Mutations in an antibody Fv modelled against a Bacillota DUF2922 domain-containing protein

The binder, an antibody Fv, covers a largely helical surface of a DUF2922 domain-containing protein from Bacillota, together with neighbouring loops and strands. All structures and outcomes described here come from computation, and no affinity has been measured.

Target sequence: MNMPEIKATMVFERADGKKSTVSVSDADPAVTAAELNSAMDLILAKNVFAPDNNEFVKKISGKLISTTTQDFEMSV

Starting design: VH: EVQLVESGGGLVQPGGSLRLSCAASGFTLSFYAIHWVRQAPGKGLEWVAYIFAAVGRTDYADSVKGRFTISADTSKNTAYLQMNSLRAEDTAVYYCSREVIDSGLFEYDFYWGQGTLVTVSS VL: DIQMTQSPSSLSASVGDRVTITCRASQAIGKYLAWYQQKPGKAPKLLIYAASNLASGVPSRFSGSGSGTDFTLTISSLQPEDFATYYCQSYYGSYTFGQGTKVEIK

In silico complex, binder last:
Amino acid sequence: MNMPEIKATMVFERADGKKSTVSVSDADPAVTAAELNSAMDLILAKNVFAPDNNEFVKKISGKLISTTTQDFEMSV
Amino acid sequence: EVQLVESGGGLVQPGGSLRLSCAASGFTLSFYAIHWVRQAPGKGLEWVAYIFAAVGRTDYADSVKGRFTISADTSKNTAYLQMNSLRAEDTAVYYCSREVIDSGLFEYDFYWGQGTLVTVSS
Amino acid sequence: DIQMTQSPSSLSASVGDRVTITCRASQAIGKYLAWYQQKPGKAPKLLIYAASNLASGVPSRFSGSGSGTDFTLTISSLQPEDFATYYCQSYYGSYTFGQGTKVEIK
Repeated sequence: MNMPEIKATMVFERADGKKSTVSVSDADPAVTAAELNSAMDLILAKNVFAPDNNEFVKKISGKLISTTTQDFEMSV
Repeated sequence: EVQLVESGGGLVQPGGSLRLSCAASGFTLSFYAIHWVRQAPGKGLEWVAYIFAAVGRTDYADSVKGRFTISADTSKNTAYLQMNSLRAEDTAVYYCSREVIDSGLFEYDFYWGQGTLVTVSS
Repeated sequence: DIQMTQSPSSLSASVGDRVTITCRASQAIGKYLAWYQQKPGKAPKLLIYAASNLASGVPSRFSGSGSGTDFTLTISSLQPEDFATYYCQSYYGSYTFGQGTKVEIK
């Protein structure tokens, strides 16, 4: 089991001024902030996630969220 | 150092199957668009497929749709091209490549592996 | 898929010549066009992206122009290392290469 579990979230501004979030569950634990930034740049360049006519126009934020679970042995 | 190493090429009969591997090192493969591009002997380049695994996107050239499947295993940092129902015209060197954009450096680039030869022949 | 047609399929030129290669797309692709150089036995090398932007480390004698459907790669003064095959590539939606242009020594 890999610890921790990584979730990436990438927030973009749309042409209408609203925000959209692209999320990656179970991201590779070795991923870096620089790599996340590169992925956001690729998403903008290709605009493949733009809903309807609201293209993504800029990056707002990117996060790597690490979740670690600690199990404890408990007496009966 | 960024590296892409293709493997799994070989001789196969028409109608057969083969799986190519693209092992990546020096970067996290799933956060980039990974492409397969092929070149038949003495011929030009033909784009085959890409995967952008982090966002669950794939696409294929019309010539291979329904026969080829691109995938990635993030735990092995490796992309795969499963080739089914192979034909003589699929004979080529298959390259994997990483598409890169870096807005901080104003760069767009492709990093290429060395290629692996697939021969489809009776 | 978009069709990309290069012209000419081959040409012969001397060191110092100005070389022009054209590429036509079957539909408008904006500026989403790249040019590659490939030498025998080697992987392709990116020269130009977004129709006119020089890739890192590429000599300034290479230039690209065009948008929509008609694109041009120009080598202002051909050098011995420029004898190679050149490909245009659309990356609008799908990824499609032209058939290539072989530049040979005269």

Binder residues carry the prefix H: (heavy chain) or L: (light chain), and target residues carry none. Numbering runs sequentially along each chain and follows no antibody scheme. The covered helix spans E35 to K46, mixing hydrophobic and charged side chains, with loops around D28 and V48 on either side. Each variant is built on and compared with the incumbent, the best design so far, which is initially the starting design.

The H:F27L, H:F52H, H:E99R variant's affinity is estimated to be far lower than the incumbent's. No reliable complex is predicted, so only the old contacts can be read. H:F52 in CDR-H2 lies against hydrophobic A39, L42 and I43, while H:E99 in CDR-H3 forms a salt bridge with K46. Histidine is more polar than phenylalanine, and arginine would face a like charge, so either could be costly. H:F27 only grazes E35.

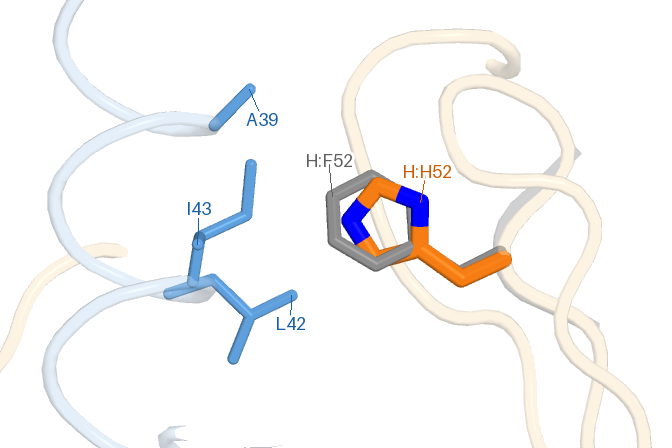
H:F52H laid onto the earlier design's pose beside A39, L42 and I43, with the old side chain gray, the new one orange and target residues blue. Dashes in these pictures mark polar contacts in a single prediction; the discussion ignores those that don't recur across predictions.

With H:F31L, H:F52D and L:Y95F installed, the binder is predicted to prove far inferior. Its placement is again uncertain. In the incumbent, H:F31 of CDR-H1 nestles among A8, A27, V31, L36 and A39, a nonpolar pocket that leucine may fill less well. Aspartate puts a charge in place of the ring facing L42 and I43, and L:Y95F deletes the hydroxyl that bonds to K46.

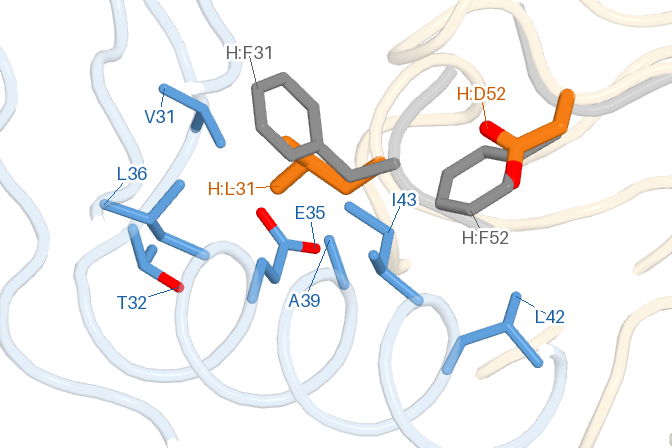
H:F31L and H:F52D laid onto the earlier design's pose, near V31, L36, A39, L42 and I43.

For the H:R57L, H:I101V, H:E107R variant, we expect much stronger binding. H:L57 gives up the arginine's hydrogen bond to the V48 backbone but rests on both V48 and F49, a plausible match for this hydrophobic loop. H:V101 keeps D41 and L42 and adds A45, while losing a backbone bond to S38. Position H:107 makes no persistent contact before or after. Elsewhere, H:V55 gains I43, and H:S103 loses its bond to K59 and its backbone bond to D41. The credit cannot be divided, and all three mutations enter the incumbent.

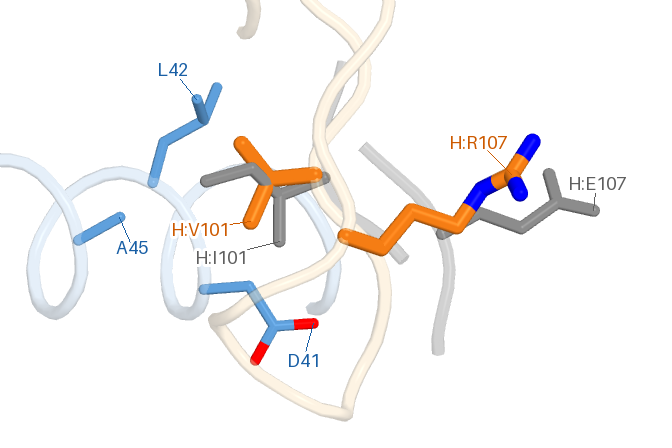
H:I101V and H:E107R with D41, L42 and A45.

H:L57Q, L:K31S and L:A55Q together are predicted to leave the Fv a poorer binder. Glutamine abandons V48 and F49 and only brushes K46, and H:A54 loses contact with V24, although H:S103 recovers its backbone bond to D41. Neither light-chain position engages the target, so lost hydrophobic contact at H:57 is the likeliest explanation.

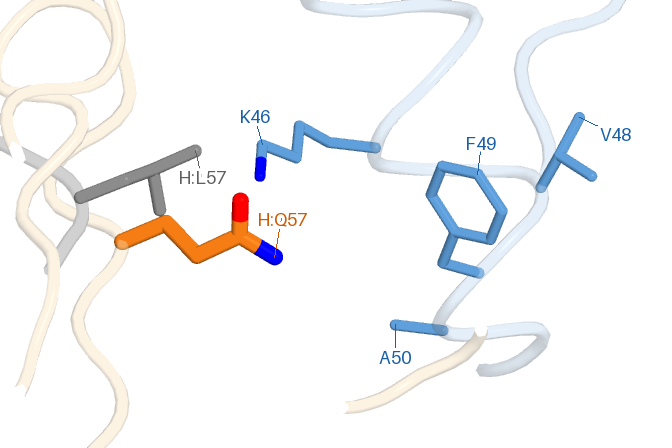
H:L57Q with K46, V48, F49 and A50.

H:F31H with H:H35Y produces far looser predicted binding. The model cannot place the Fv with confidence. Histidine keeps a ring at H:31 but brings polar nitrogens to a nonpolar pocket. H:H35 makes only marginal contact with K46, and a larger tyrosine could crowd its surroundings.

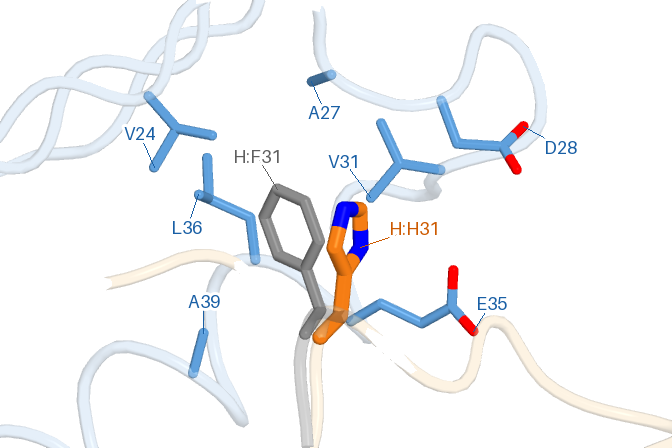
H:F31H laid onto the earlier design's pose among V24, A27, V31, L36 and A39.

Relative to the incumbent, H:S30Q and H:G104S make the Fv a better predicted binder. H:S30 has no lasting contact, whereas the longer glutamine hydrogen-bonds to the backbone of D26 and D28 and lies against A27. Nearby, H:T28 gains close contact with A30 and E35, while H:A54 loses V24. Position H:104 stays clear of the target, so the amide's reach to the loop probably explains the gain. Both mutations are carried forward.

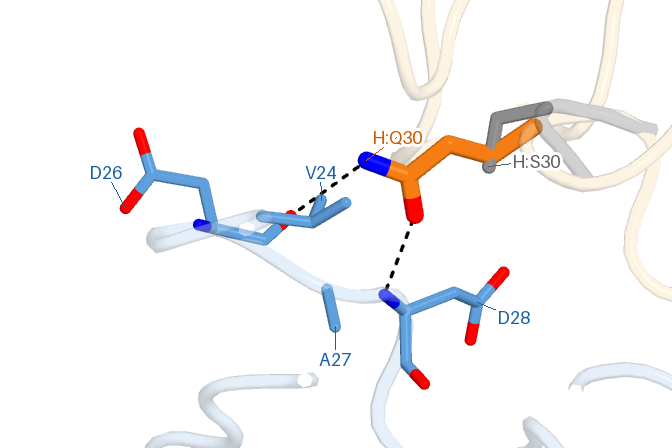
H:S30Q with V24, D26, A27 and D28.

The affinity of the H:F31W, H:F52R, H:V55Y, H:D102H variant is estimated to fall far below the incumbent's. No dependable pose emerges. Tryptophan may overfill the H:F31 pocket, which now includes V24, arginine brings charge to the patch under H:F52, and tyrosine adds bulk where H:V55 meets I43 and F49. Any benefit from removing the negative charge of H:D102 near D41 is hidden.

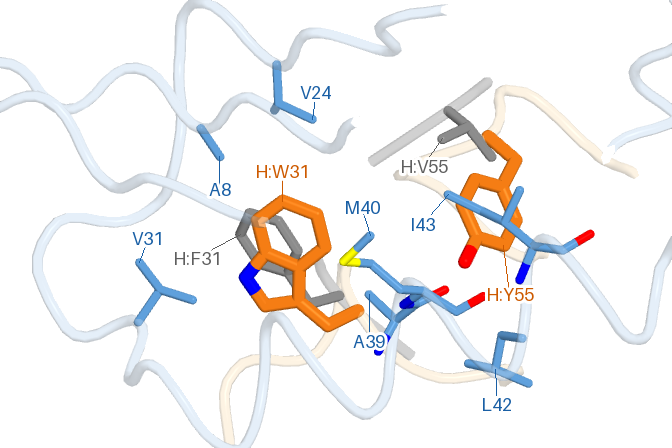
H:F31W and H:V55Y laid onto the earlier design's pose, near A8, V24, V31, A39, L42 and I43.

Carrying H:F31I, H:Y32R, H:Y50N and H:V101E, the binder is expected to be greatly inferior. Its docking is unresolved. The mutations remove aromatic rings from the H:31 pocket, from E35 (H:Y32) and from K46 (H:Y50). Glutamate also replaces the valine on L42, placing a negative charge near D41. Arginine could in principle pair with E35, but it does not rescue this combination.

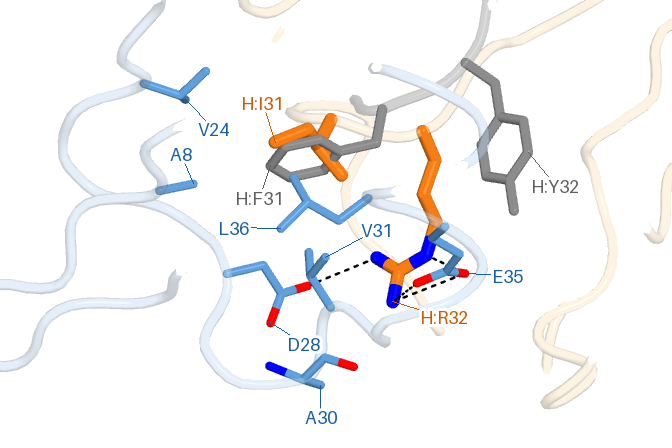
H:F31I and H:Y32R with A8, V24, V31, E35 and L36.

For H:Q30S with H:V101I, we expect binding to be much weaker than the incumbent's. Both are reversions. Serine loses the grip on the D26 to D28 loop, and H:T28 loses its added contact with A30 and E35. Isoleucine keeps L42, and the backbone bonds from H:101 to S38 and from H:S103 to D41 return. These bonds apparently cannot offset the losses.

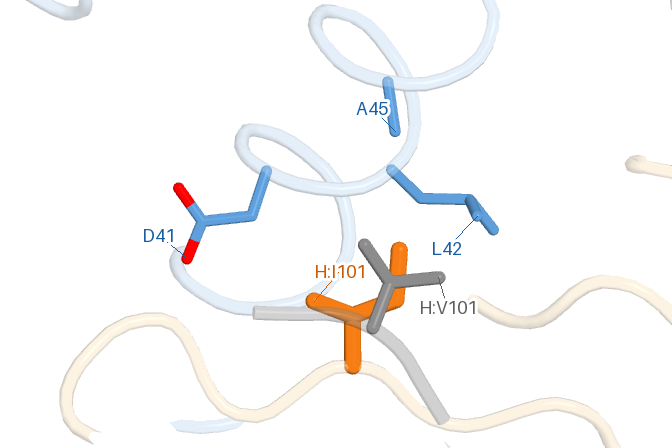
H:V101I with D41, L42 and A45.

Against the incumbent, H:F31N, H:A33G, H:A54T and H:S103G are predicted to leave a far poorer binder. No trustworthy complex is obtained. Asparagine is small and polar for the H:31 pocket, and H:S103G removes a hydroxyl that bonds to D41. H:A33 only skims L42 and K46, as H:A54 does V24, although new glycines could also loosen the loops.

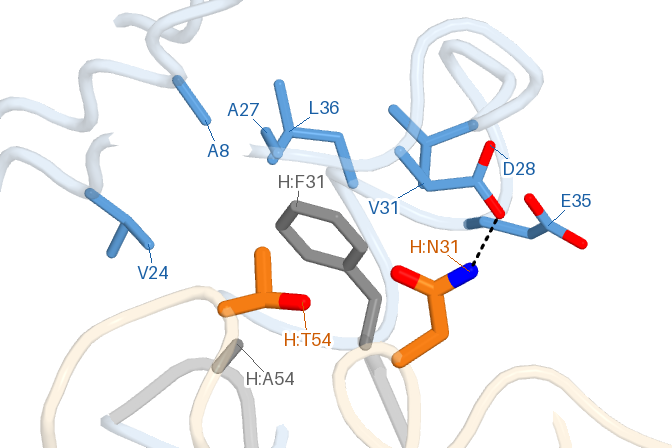
H:F31N and H:A54T with A8, V24, A27, V31 and L36.

H:T28Y combined with H:F52I gives much looser computed binding. Tyrosine still touches D28 and A30 but loses V31 and the side-chain and backbone hydrogen bonds that threonine makes to E35. Isoleucine holds L42 and meets K46, but lets go of A39 and I43. The interface appears to shift: H:V55 trades F49 for V22, H:L57 leaves V48, H:Y32 bonds to E35 and L:Y32 reaches F49. The new contacts seem a poor exchange for the old.

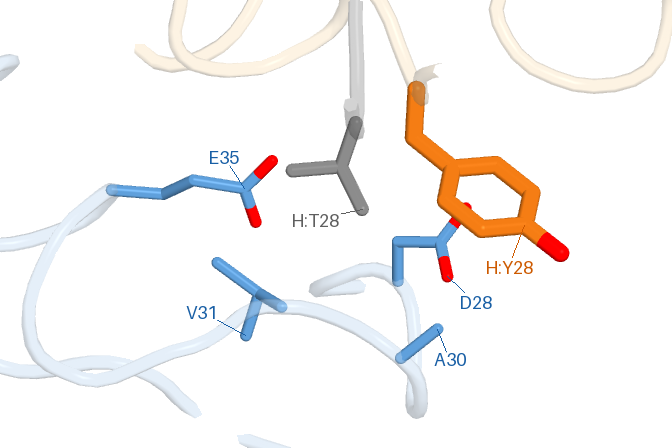
H:T28Y with D28, A30, V31 and E35.

H:Q30S and H:S104F make the Fv a far poorer binder of the target in the prediction. The bonds to the D26 and D28 backbone vanish again, along with the added H:T28 contacts, and H:F31 loses V24. H:A54 gains V24 and H:V101 gains A45, but the new phenylalanine finds no steady partner. A second large drop involving H:Q30S supports a role for glutamine, though neither variant isolates it.

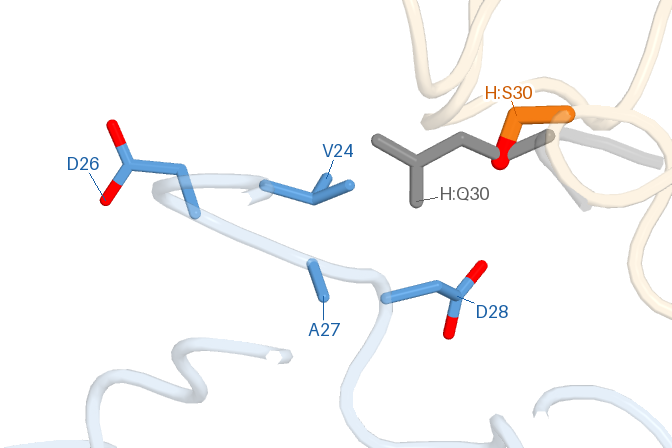
H:Q30S with V24, D26, A27 and D28.

The H:Y32I, H:L57A, H:S103A variant has a much lower estimated affinity than the incumbent. Isoleucine leaves E35 and scarcely reaches L42, H:A57 retains only a trace of contact with V48, and H:A103 lacks the hydroxyl for D41. H:T28 also loses its added contacts, while H:V101 gains A45. Smaller side chains seem to thin the interface at several places at once.

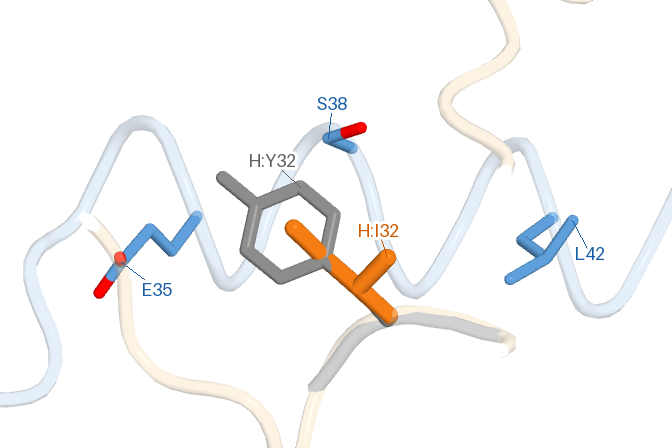
H:Y32I with E35, S38 and L42.

With H:T28S, H:Y32F, H:Y50Q and L:Y95N installed, the binder is predicted to be inferior. Serine preserves the hydrogen bonds to E35 and adds one to D28, but loses close contact with A30, V31 and E35. Phenylalanine lies on E35 as tyrosine does. At K46, H:Q50 substitutes a hydrogen bond for ring contact, while L:N95 loses the tyrosine's bond. H:L57 also slips off V48. The retained contacts with E35 may explain why the decline is not larger.

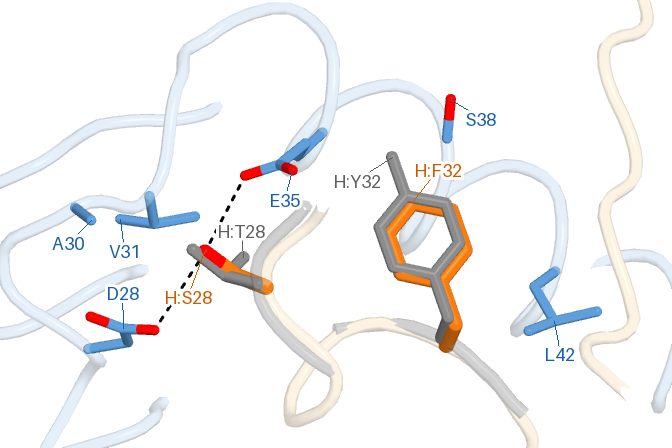
H:T28S and H:Y32F with D28, A30, V31 and E35.

For the H:Q30F, H:Y32Q, H:E99V, H:V101Y variant, far weaker binding is expected. The model settles on no convincing pose. Phenylalanine cannot reproduce the H:Q30 amide's hydrogen bonds, glutamine removes the ring on E35, and valine cannot form a salt bridge with K46. Tyrosine may also be too large where H:V101 meets L42.

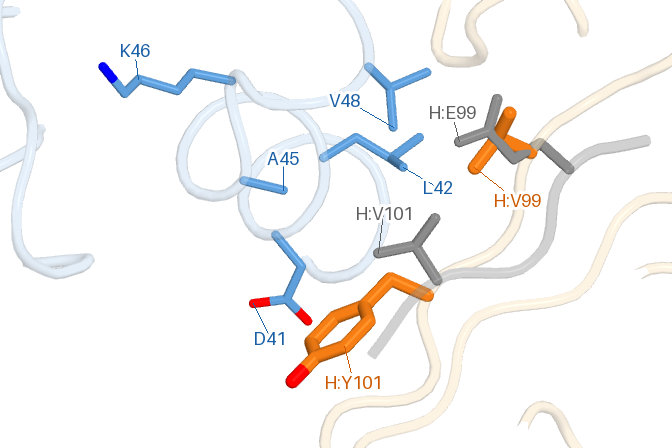
H:E99V and H:V101Y with D41, L42, A45, K46 and V48.

H:G56D, H:V100D, H:D109F and H:F110L are together predicted to yield a better binder. None of these positions steadily contacts the target, before or after. However, H:L105 gains A45 and H:R107 gains L42 and A45, while H:T28 gives up its added contact with A30 and E35. Three of the mutations lie in CDR-H3 and may reshape it to cover more of the helix, but the contacts do not identify which matters. All four are carried forward.

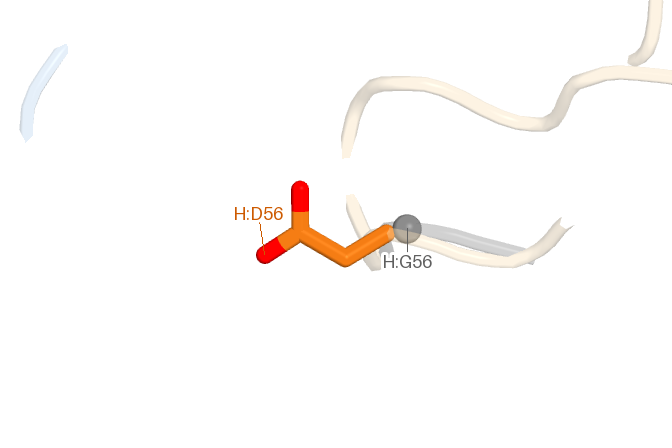
H:G56D, with no target residue close enough to be drawn.

H:F31I with H:Y32D, compared with the incumbent, produces far looser predicted binding. No credible binding mode is found. The branched isoleucine may fit the pocket less well than a flat phenyl ring, and aspartate replaces the tyrosine on E35 with a charge likely to repel it.

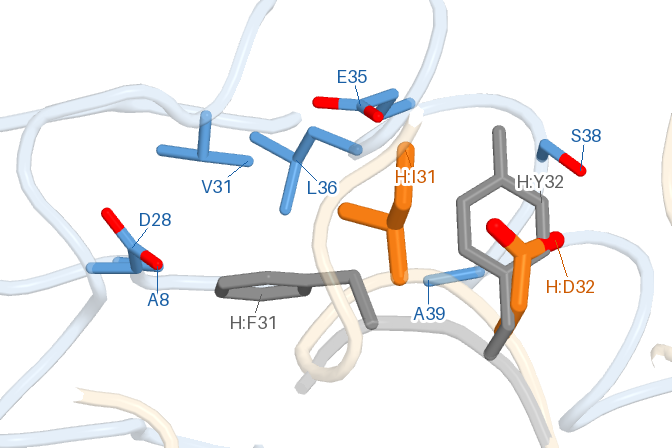
H:F31I and H:Y32D laid onto the earlier design's pose, near A8, V31, E35, L36 and A39.

The best design overall carries H:S30Q, H:G56D, H:R57L, H:V100D, H:I101V, H:G104S, H:E107R, H:D109F and H:F110L, with the light chain unchanged. It is predicted to bind far better than the starting design, and its modelled interface is confident.

Final design: VH: EVQLVESGGGLVQPGGSLRLSCAASGFTLQFYAIHWVRQAPGKGLEWVAYIFAAVDLTDYADSVKGRFTISADTSKNTAYLQMNSLRAEDTAVYYCSREDVDSSLFRYFLYWGQGTLVTVSS VL: DIQMTQSPSSLSASVGDRVTITCRASQAIGKYLAWYQQKPGKAPKLLIYAASNLASGVPSRFSGSGSGTDFTLTISSLQPEDFATYYCQSYYGSYTFGQGTKVEIK

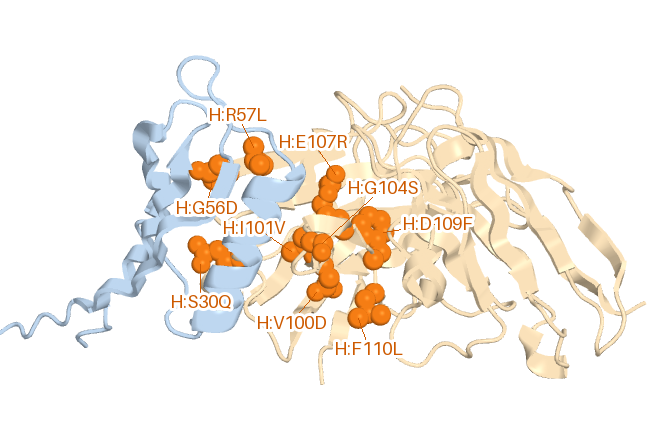
The whole final complex, with the target pale blue, the binder pale orange and side chains that differ from the start shown as orange spheres.

On this target, the predictions favor a hydrophobic centre bordered by well-placed polar groups, though every variant combines mutations and each positional preference is an inference. Phenylalanine suits H:31, in the pocket of A8, V24, A27, V31, L36 and A39, and also H:52, over A39, L42 and I43. Every variant replacing either fares far worse. Aliphatic side chains suit the adjoining surface: H:V55 on I43 and F49, H:L57 on V48 and F49, H:V101 on L42, and H:L105 on L44 and A45. Residues behind CDR-H3's contact face may help position it.

Around this centre, the predictions favor a small hydroxyl side chain at H:28, preferably threonine, and an aromatic ring at H:32 for E35, with glutamine at H:30 reaching the D26 and D28 backbone. K46 is best met by glutamate at H:99 and tyrosines at H:50 and L:95, although the like charge of H:R107 is tolerated nearby. They disfavor polar or charged groups on the hydrophobic patches, added bulk at H:28, H:31 or H:101, an acid facing E35, and shortened side chains at H:30 or H:57.